# Editing a minibinder against a Clostridium butyricum hydrolase

The starting design was a 65-residue minibinder with a helix and several strands. It was modelled with its first strand paired to a strand of the target and its helix lying over a neighbouring hydrophobic surface. The target was an alpha/beta hydrolase from Clostridium butyricum, possibly a single domain of it.

Target sequence: MRLEDIKLWEKNVPDADLISTIEDLNNEGLPTLTPYLLKGEKPRTAIIVCPGGSFQFRASIEGEPIAKWLNQIGINAFVLNYRVAPFTPFTSTKDAVRAVRYIRYHALKFNIDPERIGMIGFSAGGYLTAFVGTRFDNGIIEPDSRNAQIMSMF

Starting binder sequence: MERIERELVKILKELRPLAKESGSEINFFYKDGDREYIVRITKDGEIFFYNDNSEVIFEFLLEED

Here is the predicted structure of the unmutated complex.
Amino acid sequence: MRLEDIKLWEKNVPDADLISTIEDLNNEGLPTLTPYLLKGEKPRTAIIVCPGGSFQFRASIEGEPIAKWLNQIGINAFVLNYRVAPFTPFTSTKDAVRAVRYIRYHALKFNIDPERIGMIGFSAGGYLTAFVGTRFDNGIIEPDSRNAQIMSMF
Amino acid sequence: MERIERELVKILKELRPLAKESGSEINFFYKDGDREYIVRITKDGEIFFYNDNSEVIFEFLLEED
Repeated sequence: MRLEDIKLWEKNVPDADLISTIEDLNNEGLPTLTPYLLKGEKPRTAIIVCPGGSFQFRASIEGEPIAKWLNQIGINAFVLNYRVAPFTPFTSTKDAVRAVRYIRYHALKFNIDPERIGMIGFSAGGYLTAFVGTRFDNGIIEPDSRNAQIMSMF
Repeated sequence: MERIERELVKILKELRPLAKESGSEINFFYKDGDREYIVRITKDGEIFFYNDNSEVIFEFLLEED
């Protein structure tokens, strides 16, 4: 059910150089998704889980337990390991937007219905969820085509 | 449509007690085709649906067990 963490960007992580002069103990290898995928033939709903933590940390009790509960009710889940301090919430928002676009683009690979994607957020994670919800784009832009630059920006 | 309503209700039934127990406001976004749901669950278990302008459309009332 839980799978290996997925890097949201393979290269050129946005804002990575903004803290190059500061030791970053909280964000090594981030942002990533931790997948909690259901087995079966039919594509299912997917929901991204955004833990709280005042943009200083990600509360573990608002991550995996929530994802496992979603699996119990028949929903695919991903815990978003978004970047936190010393990055600003602005950077965290980019990570959330990227996560939605990433999952929608790769929906076939994950056996997810690309028309049924959601996000649940707690406290600070709720801010990310509200931002994505008011700016959600229905279009999927191919990553390896002339539109790949647009996807990499989000 | 009926399928999505059932999934949404299942989600809300579980999130409401969680918000109350944790003391954390929960925001929920869900897209089903052309429909999208923007929902806030308060620390007191109130459930509000919002439009794209962050305005409350209505309060959703869950039936208690």

Binder residues Glu25, Asn27, Phe29, Lys31 and Gly33 made backbone hydrogen bonds with target Ser123, Gly121, Met119, Ile117 and Glu115, respectively. The binder's helix rested on target Trp69, Ile75, Ile120 and Phe122.

All structures and binding effects described here were inferred by computation, and none was observed experimentally. Each trial edited the template, meaning the best binder so far, and was compared with it.

## Trial 1: Glu14Asp, Leu15Tyr and Phe29Ile

In the binder's helix, Glu14 touched target Trp69, and Leu15 touched target Trp69 and Ile120. On the first strand, Phe29 lay against target Gly118, Gly133 and Phe136. The combination was predicted to be severely damaging. The variant could not be placed reliably on the target, so the responsible edit remained unknown.

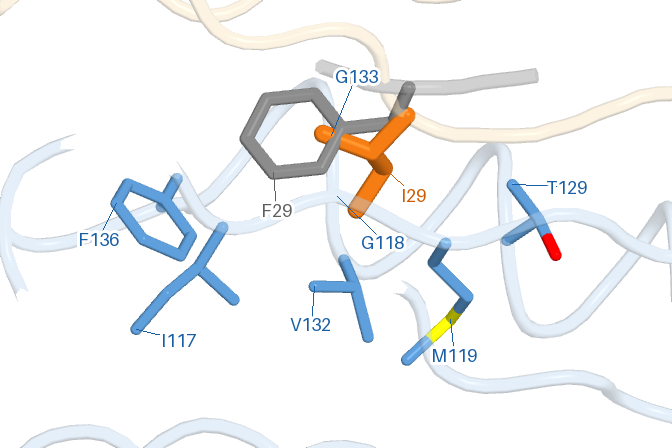
Phe29Ile is overlaid on the earlier design's pose near target Met119, Gly133 and Phe136, with the old side chain gray, the new one orange and target residues blue. These views use one predicted model apiece and draw its polar contacts as dashes; the description keeps to bonds found in a majority of the models.

## Trial 2: Glu14Lys

This edit reversed the charge of the helix residue lying on target Trp69. The variant was a far better predicted binder and became the template. Lys14 kept the contact, and an aromatic ring may suit lysine's methylene chain and positive tip better than a carboxylate. Elsewhere, binder Lys31 gained a salt bridge with target Asp137 and binder Phe29 reached target Thr129 and Val132, although the helix lost some packing.

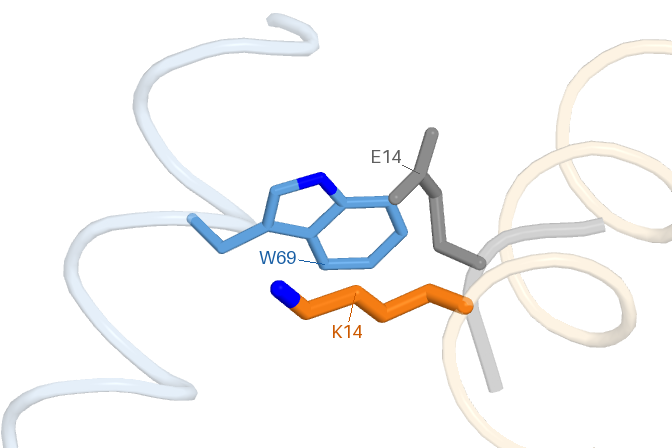
Glu14Lys is shown beside target Trp69.

## Trial 3: Asp34Lys

Asp34 sat in a binder loop without lasting target contact. With lysine there, the design ranked worse. Lys34 made no steady contact either, but binder Lys31 traded its salt bridge with target Asp137 for a hydrogen bond to that residue's backbone. The charge reversal may therefore have acted indirectly.

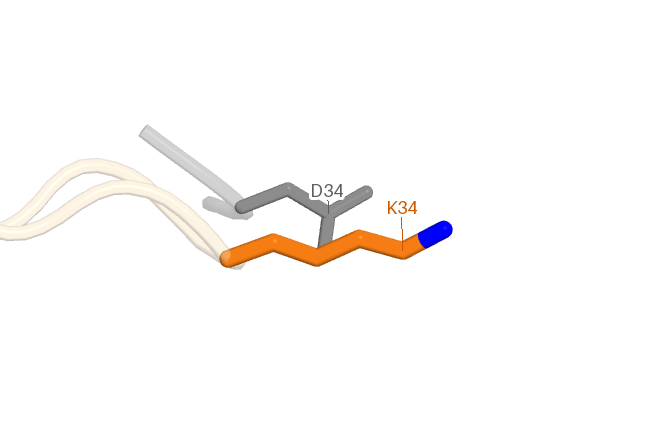
Asp34Lys is shown with no target residue near enough to draw.

## Trial 4: Lys10Arg and Leu18Ser

Both positions were in the binder's helix, where Lys10 touched target Ile73 and Leu18 grazed target Ile66 and Phe122. The pair gave a much poorer predicted binder. Arg10 still touched Ile73, Ser18 only brushed Phe122, and binder Phe29 lost part of its packing. A small polar residue plausibly covered this hydrophobic patch badly, though the edits were not separated.

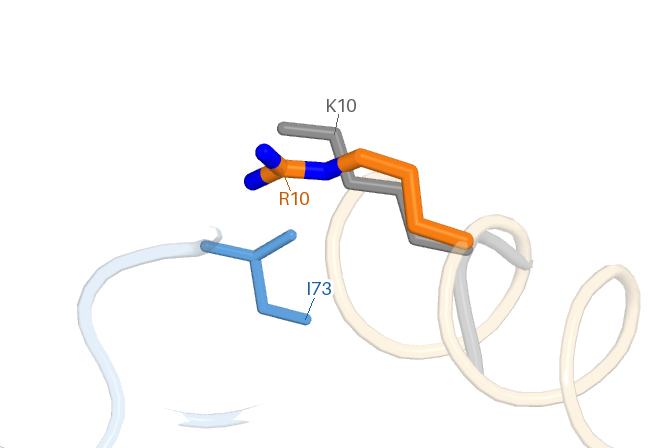
Lys10Arg is shown next to target Ile73.

## Trial 5: Arg3Ala, Lys14Leu and Asn27Asp

The binder's Arg3 lay near the similarly charged target Arg116, and Lys14 rested on target Trp69. Asn27, on the first strand, packed against target Gly126 and Thr129. Together the edits were predicted to be damaging. Ala3 removed the charge repulsion, Leu14 added target Leu70, and Asp27 kept the old contacts. Losing the lysine or partly burying a carboxylate could have outweighed the gains.

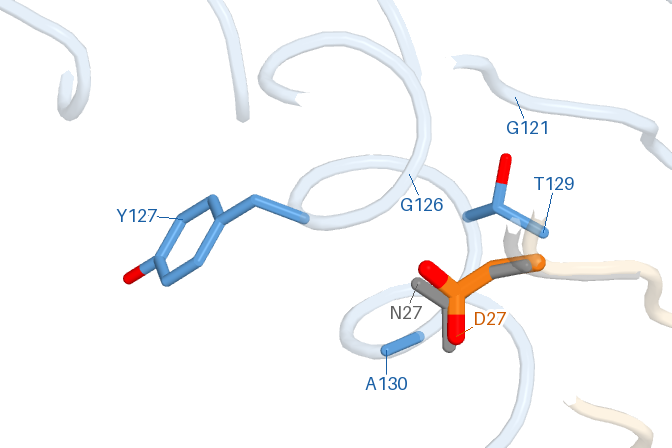
Asn27Asp is shown among target Gly121, Gly126, Thr129 and Ala130.

## Trial 6: Phe29Leu

In this template, Phe29 covered target Gly118, Met119, Thr129, Val132, Gly133 and Phe136. The leucine variant ranked worse. Leu29 kept the backbone bond to Met119 but packed only on Val132 and Gly133, and binder Lys31 lost its backbone bond to target Ile117. In this setting, the smaller side chain apparently supported the strand less well.

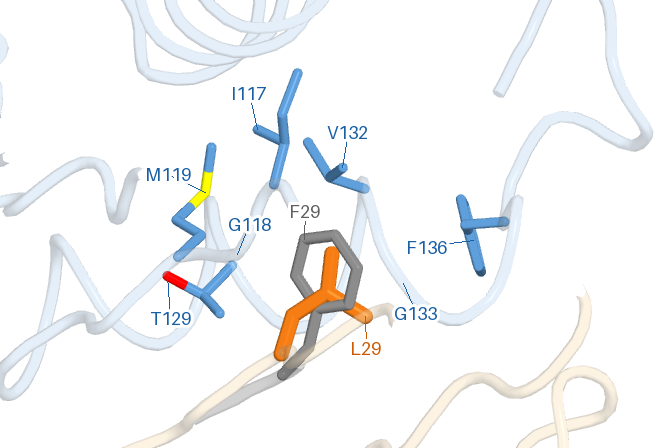
Phe29Leu is shown near target Met119, Val132, Gly133 and Phe136.

## Trial 7: Ile26Met and Phe29Tyr

On the binder's first strand, Ile26 touched target Phe122, while Phe29 occupied the broad patch around target Gly133. The result was a far poorer predicted binder, with no dependable bound arrangement. Methionine's flexibility or the burial of tyrosine's hydroxyl might have been costly, but there were no reliable contacts to test either idea.

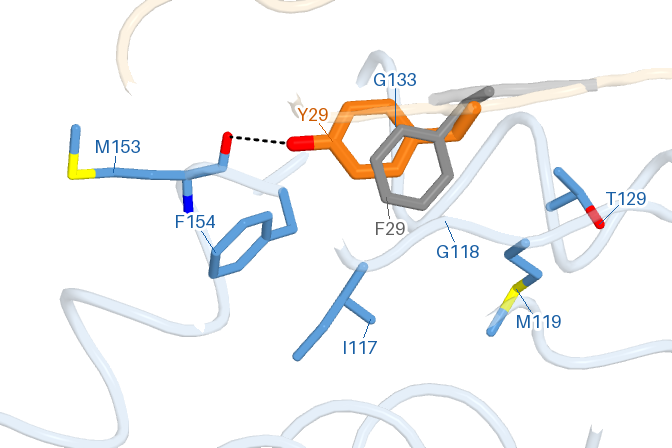
Phe29Tyr is shown with target Met119, Thr129, Gly133 and Phe154.

## Trial 8: Asn27Val and Tyr50Leu

Asn27 bonded to the backbone of target Gly121 and touched target Gly126 and Thr129. Tyr50, on the binder's third strand, had no steady target contact. The pair was predicted to be advantageous and was carried into the template. Val27 kept those contacts and added target Ala130 and Phe154, while Leu50 grazed target Met153. Valine favors strands and suits nonpolar surroundings, making it a plausible contributor, although it was never tested alone.

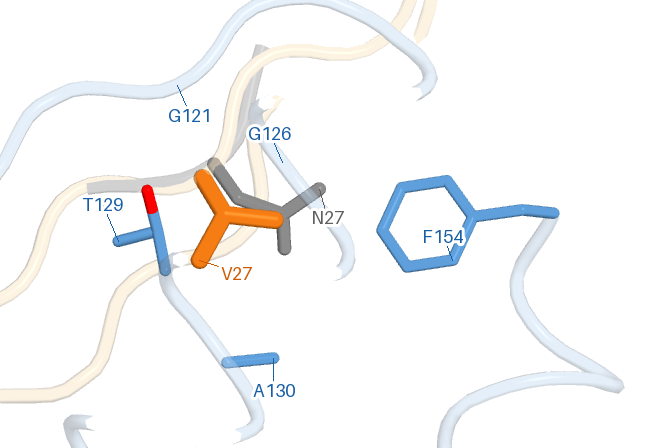
Asn27Val is shown with target Gly126, Thr129, Ala130 and Phe154.

## Trial 9: Leu15Ile and Glu25Tyr

Leu15 in the binder's helix packed on target Ile120, and Glu25 in the following loop bonded to the backbone of target Ser123. This variant ranked far worse. Ile15 added target Trp69 and Tyr25 added target Phe154, so the contacts did not explain the decline. One possibility was that beta-branched isoleucine fitted the helix less comfortably.

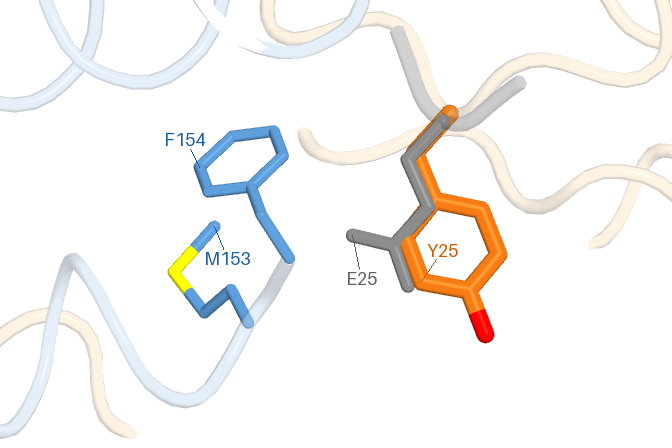
Glu25Tyr is shown near target Met153 and Phe154.

## Trial 10: Arg3Gln and Leu15Phe

Within the binder's helix, Arg3 lay against target Arg116 and Leu15 against target Ile120. The prediction for the pair was heavily damaging. Yet Gln3 hydrogen-bonded to Arg116, and Phe15 reached target Ile66, Trp69 and Phe122 as well as Ile120. The ring may have crowded the interface, and the additional contacts were evidently no guarantee of a better fit.

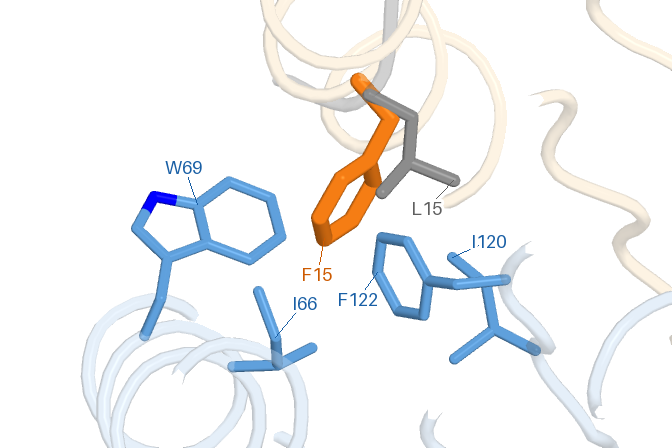
Leu15Phe is shown among target Ile66, Trp69, Ile120 and Phe122.

## Trial 11: Phe28Leu and Arg40Met

Phe28 on the binder's first strand touched target Ile47 and Ile120, and Arg40 on the second touched target Met153. The edits were predicted to be tolerated, leaving the template unchanged. Leu28 retained only Ile120, Met40 packed on target Phe154, and the helix gained contact with target Ile75. Gains and losses may have balanced.

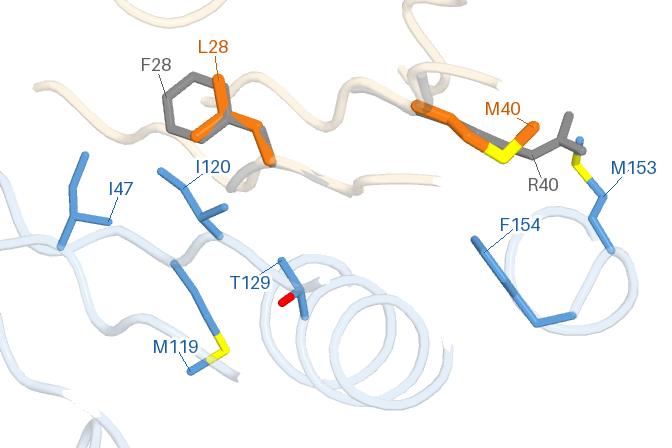
Phe28Leu and Arg40Met are shown with target Ile47, Ile120, Met153 and Phe154.

## Trial 12: Asp32His

Asp32, at the end of the binder's first strand, lay against target Arg116. Histidine ranked about the same and was not retained. His32 packed on the same arginine, suggesting that a negative charge was not essential here.

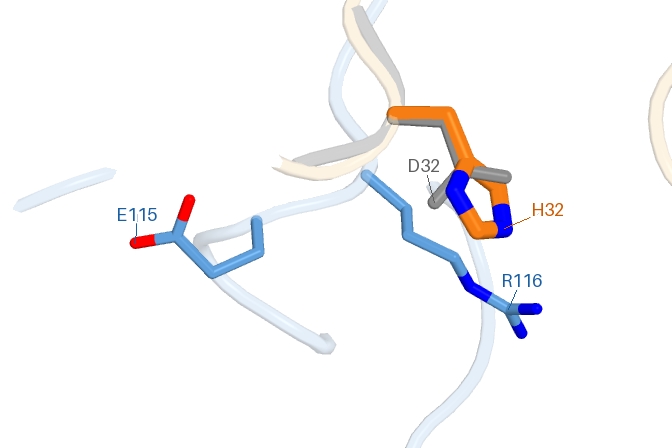
Asp32His is shown beside target Glu115 and Arg116.

## Trial 13: Lys14Ala

This edit shortened the helix side chain resting on target Trp69. It produced a poorer predicted binder. Ala14 still touched the ring, so lysine's length, charge or both probably offered something beyond simple contact.

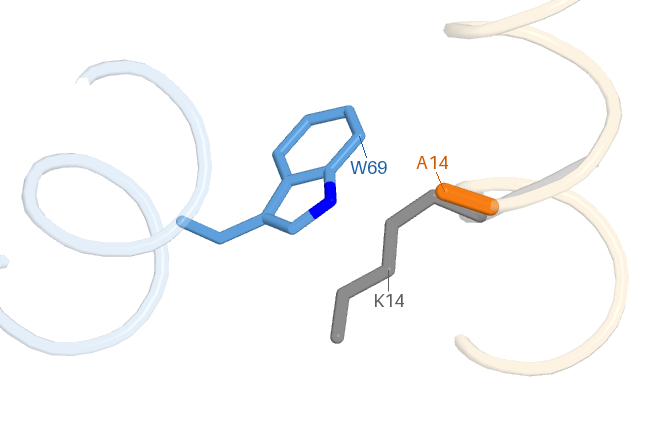
Lys14Ala is shown against target Trp69.

## Trial 14: Phe29Met and Tyr30Leu

Phe29 packed on target Gly118, Gly133 and Phe136, while its strand neighbour Tyr30 hydrogen-bonded to target Thr45. Predicted binding was essentially unchanged, and the template stayed. Met29 kept both glycine contacts and the backbone bond to target Met119, whereas Leu30 only skimmed the target. Neither aromatic ring appeared indispensable in this combination.

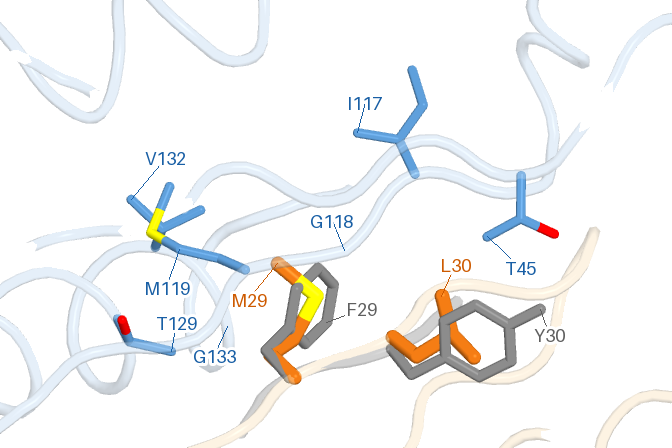
Phe29Met and Tyr30Leu are shown near target Thr45, Gly118, Met119 and Gly133.

## Trial 15: Lys14Arg and Glu36Val

The binder's Lys14 touched target Trp69, and Glu36 on its second strand lay near the similarly charged target Asp137. The variant ranked worse. Arg14 stayed on Trp69 and Val36 packed on target Phe136, but binder Lys31 lost its salt bridge with Asp137. That loss, or a poorer fit of arginine on the ring, could have contributed.

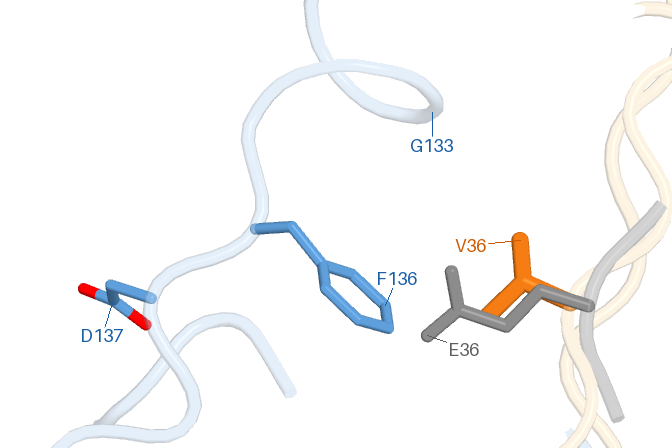
Glu36Val is shown with target Gly133, Phe136 and Asp137.

## Trial 16: Ser24Thr, Phe29Leu and Ser54Gly

In the binder's loops, Ser24 grazed target Ser123 and Ser54 touched target Met153. Phe29 lay on target Gly118, Gly133 and Phe136. The combination was a better predicted binder and became the template.

Thr24 packed on target Phe122 and Ser123, and Leu29 on target Met119, Val132 and Gly133. Gly54 made only light contact, while nearby binder Asp52 reached target Arg135. Threonine's extra methyl group and glycine's flexibility may have improved the fit. Phe29Leu alone had ranked worse in an earlier template, so it was either helped by its new context or outweighed by the other edits.

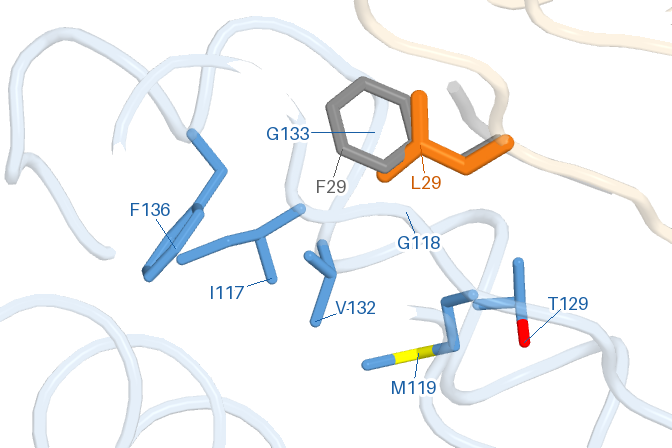
Phe29Leu is shown with target Met119, Val132 and Gly133.

## Trial 17: Ile26Leu and Glu36Pro

Ile26 on the binder's first strand touched target Phe122, and Glu36 on the second now had no lasting target contact. These edits were predicted to be very damaging. Leu26 still touched Phe122 and Pro36 made no steady contact, while binder Asp32 and Asp52 lost their packing on target Arg116 and Arg135. Proline lacks a backbone NH and may have disturbed the binder's sheet, though leucine could also have been at fault.

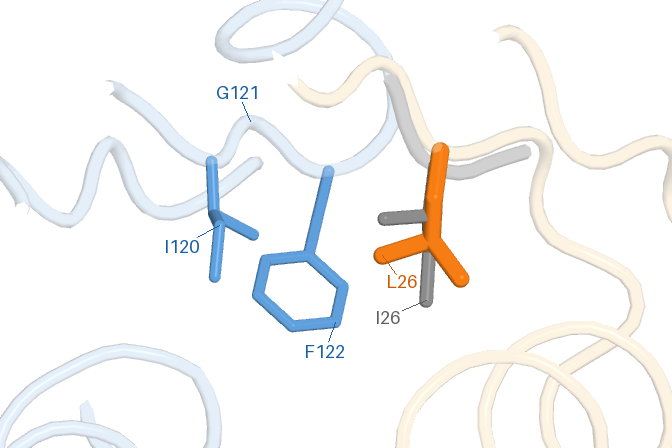
Ile26Leu is shown beside target Ile120, Gly121 and Phe122.

## Trial 18: Leu18Ala

Leu18 extended from the binder's helix onto target Phe122. With alanine, the design ranked far worse. Ala18 had no steady target contact, and binder Lys10 lost its packing on target Ile73. Together with the earlier serine variant, this suggested that the helix needed a sizeable hydrophobic side chain here.

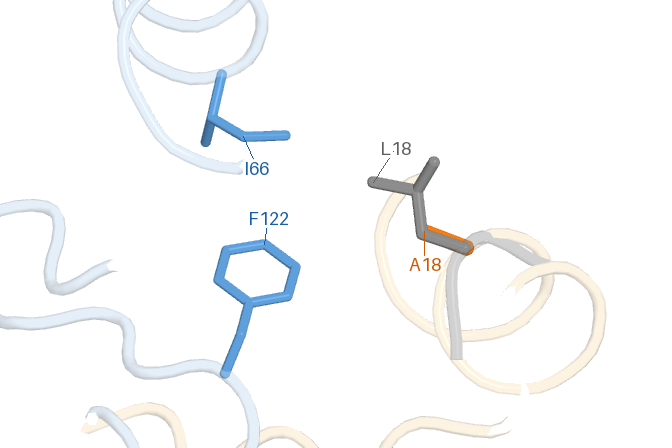
Leu18Ala is shown near target Ile66 and Phe122.

## The final design

The best design came from trial 16 and carried Glu14Lys, Ser24Thr, Asn27Val, Phe29Leu, Tyr50Leu and Ser54Gly. It was a far better predicted binder than the start, and its interface was modelled with confidence.

Final binder sequence: MERIERELVKILKKLRPLAKESGTEIVFLYKDGDREYIVRITKDGEIFFLNDNGEVIFEFLLEED

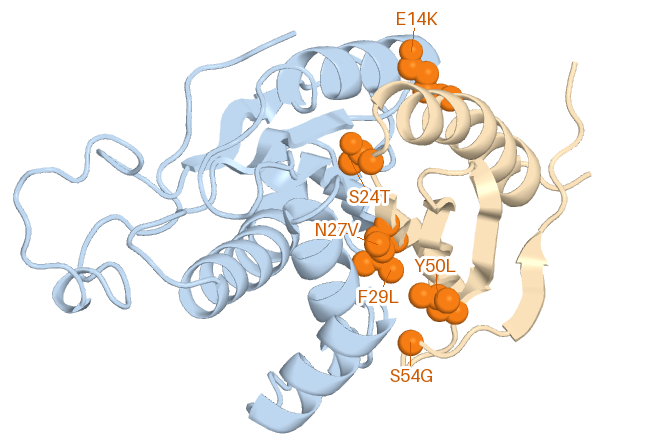
The final complex is shown with the target pale blue, the binder pale orange and the side chains that differ from the start as orange spheres.

## What this target wants from a binder

The predictions favored a paired strand, with binder positions 25, 27, 29 and 33 bonding to the backbone of target Ser123, Gly121, Met119 and Glu115. Along it, the best design had isoleucine at 26 on target Phe122, valine at 27 toward target Ala130 and Phe154, and phenylalanine at 28 on target Ile47 and Ile120. Position 29 accepted phenylalanine, methionine or leucine near target Gly133, depending on the accompanying edits. Threonine at 24 and glycine at 54 were favored as part of a combination.

On the binder's helix, the clearest predicted preferences were lysine at 14 against target Trp69 and leucine at 18 against target Phe122, both supported by single edits. Leucine also appeared preferable at 15, on target Ile120, although its replacements were tested only alongside other edits.

The predictions argued against glutamate or alanine at binder position 14, small residues at 18 and lysine at 34. More tentatively, they disfavored aromatic or beta-branched residues at 15, replacing isoleucine at 26, aspartate at 27 and proline at 36.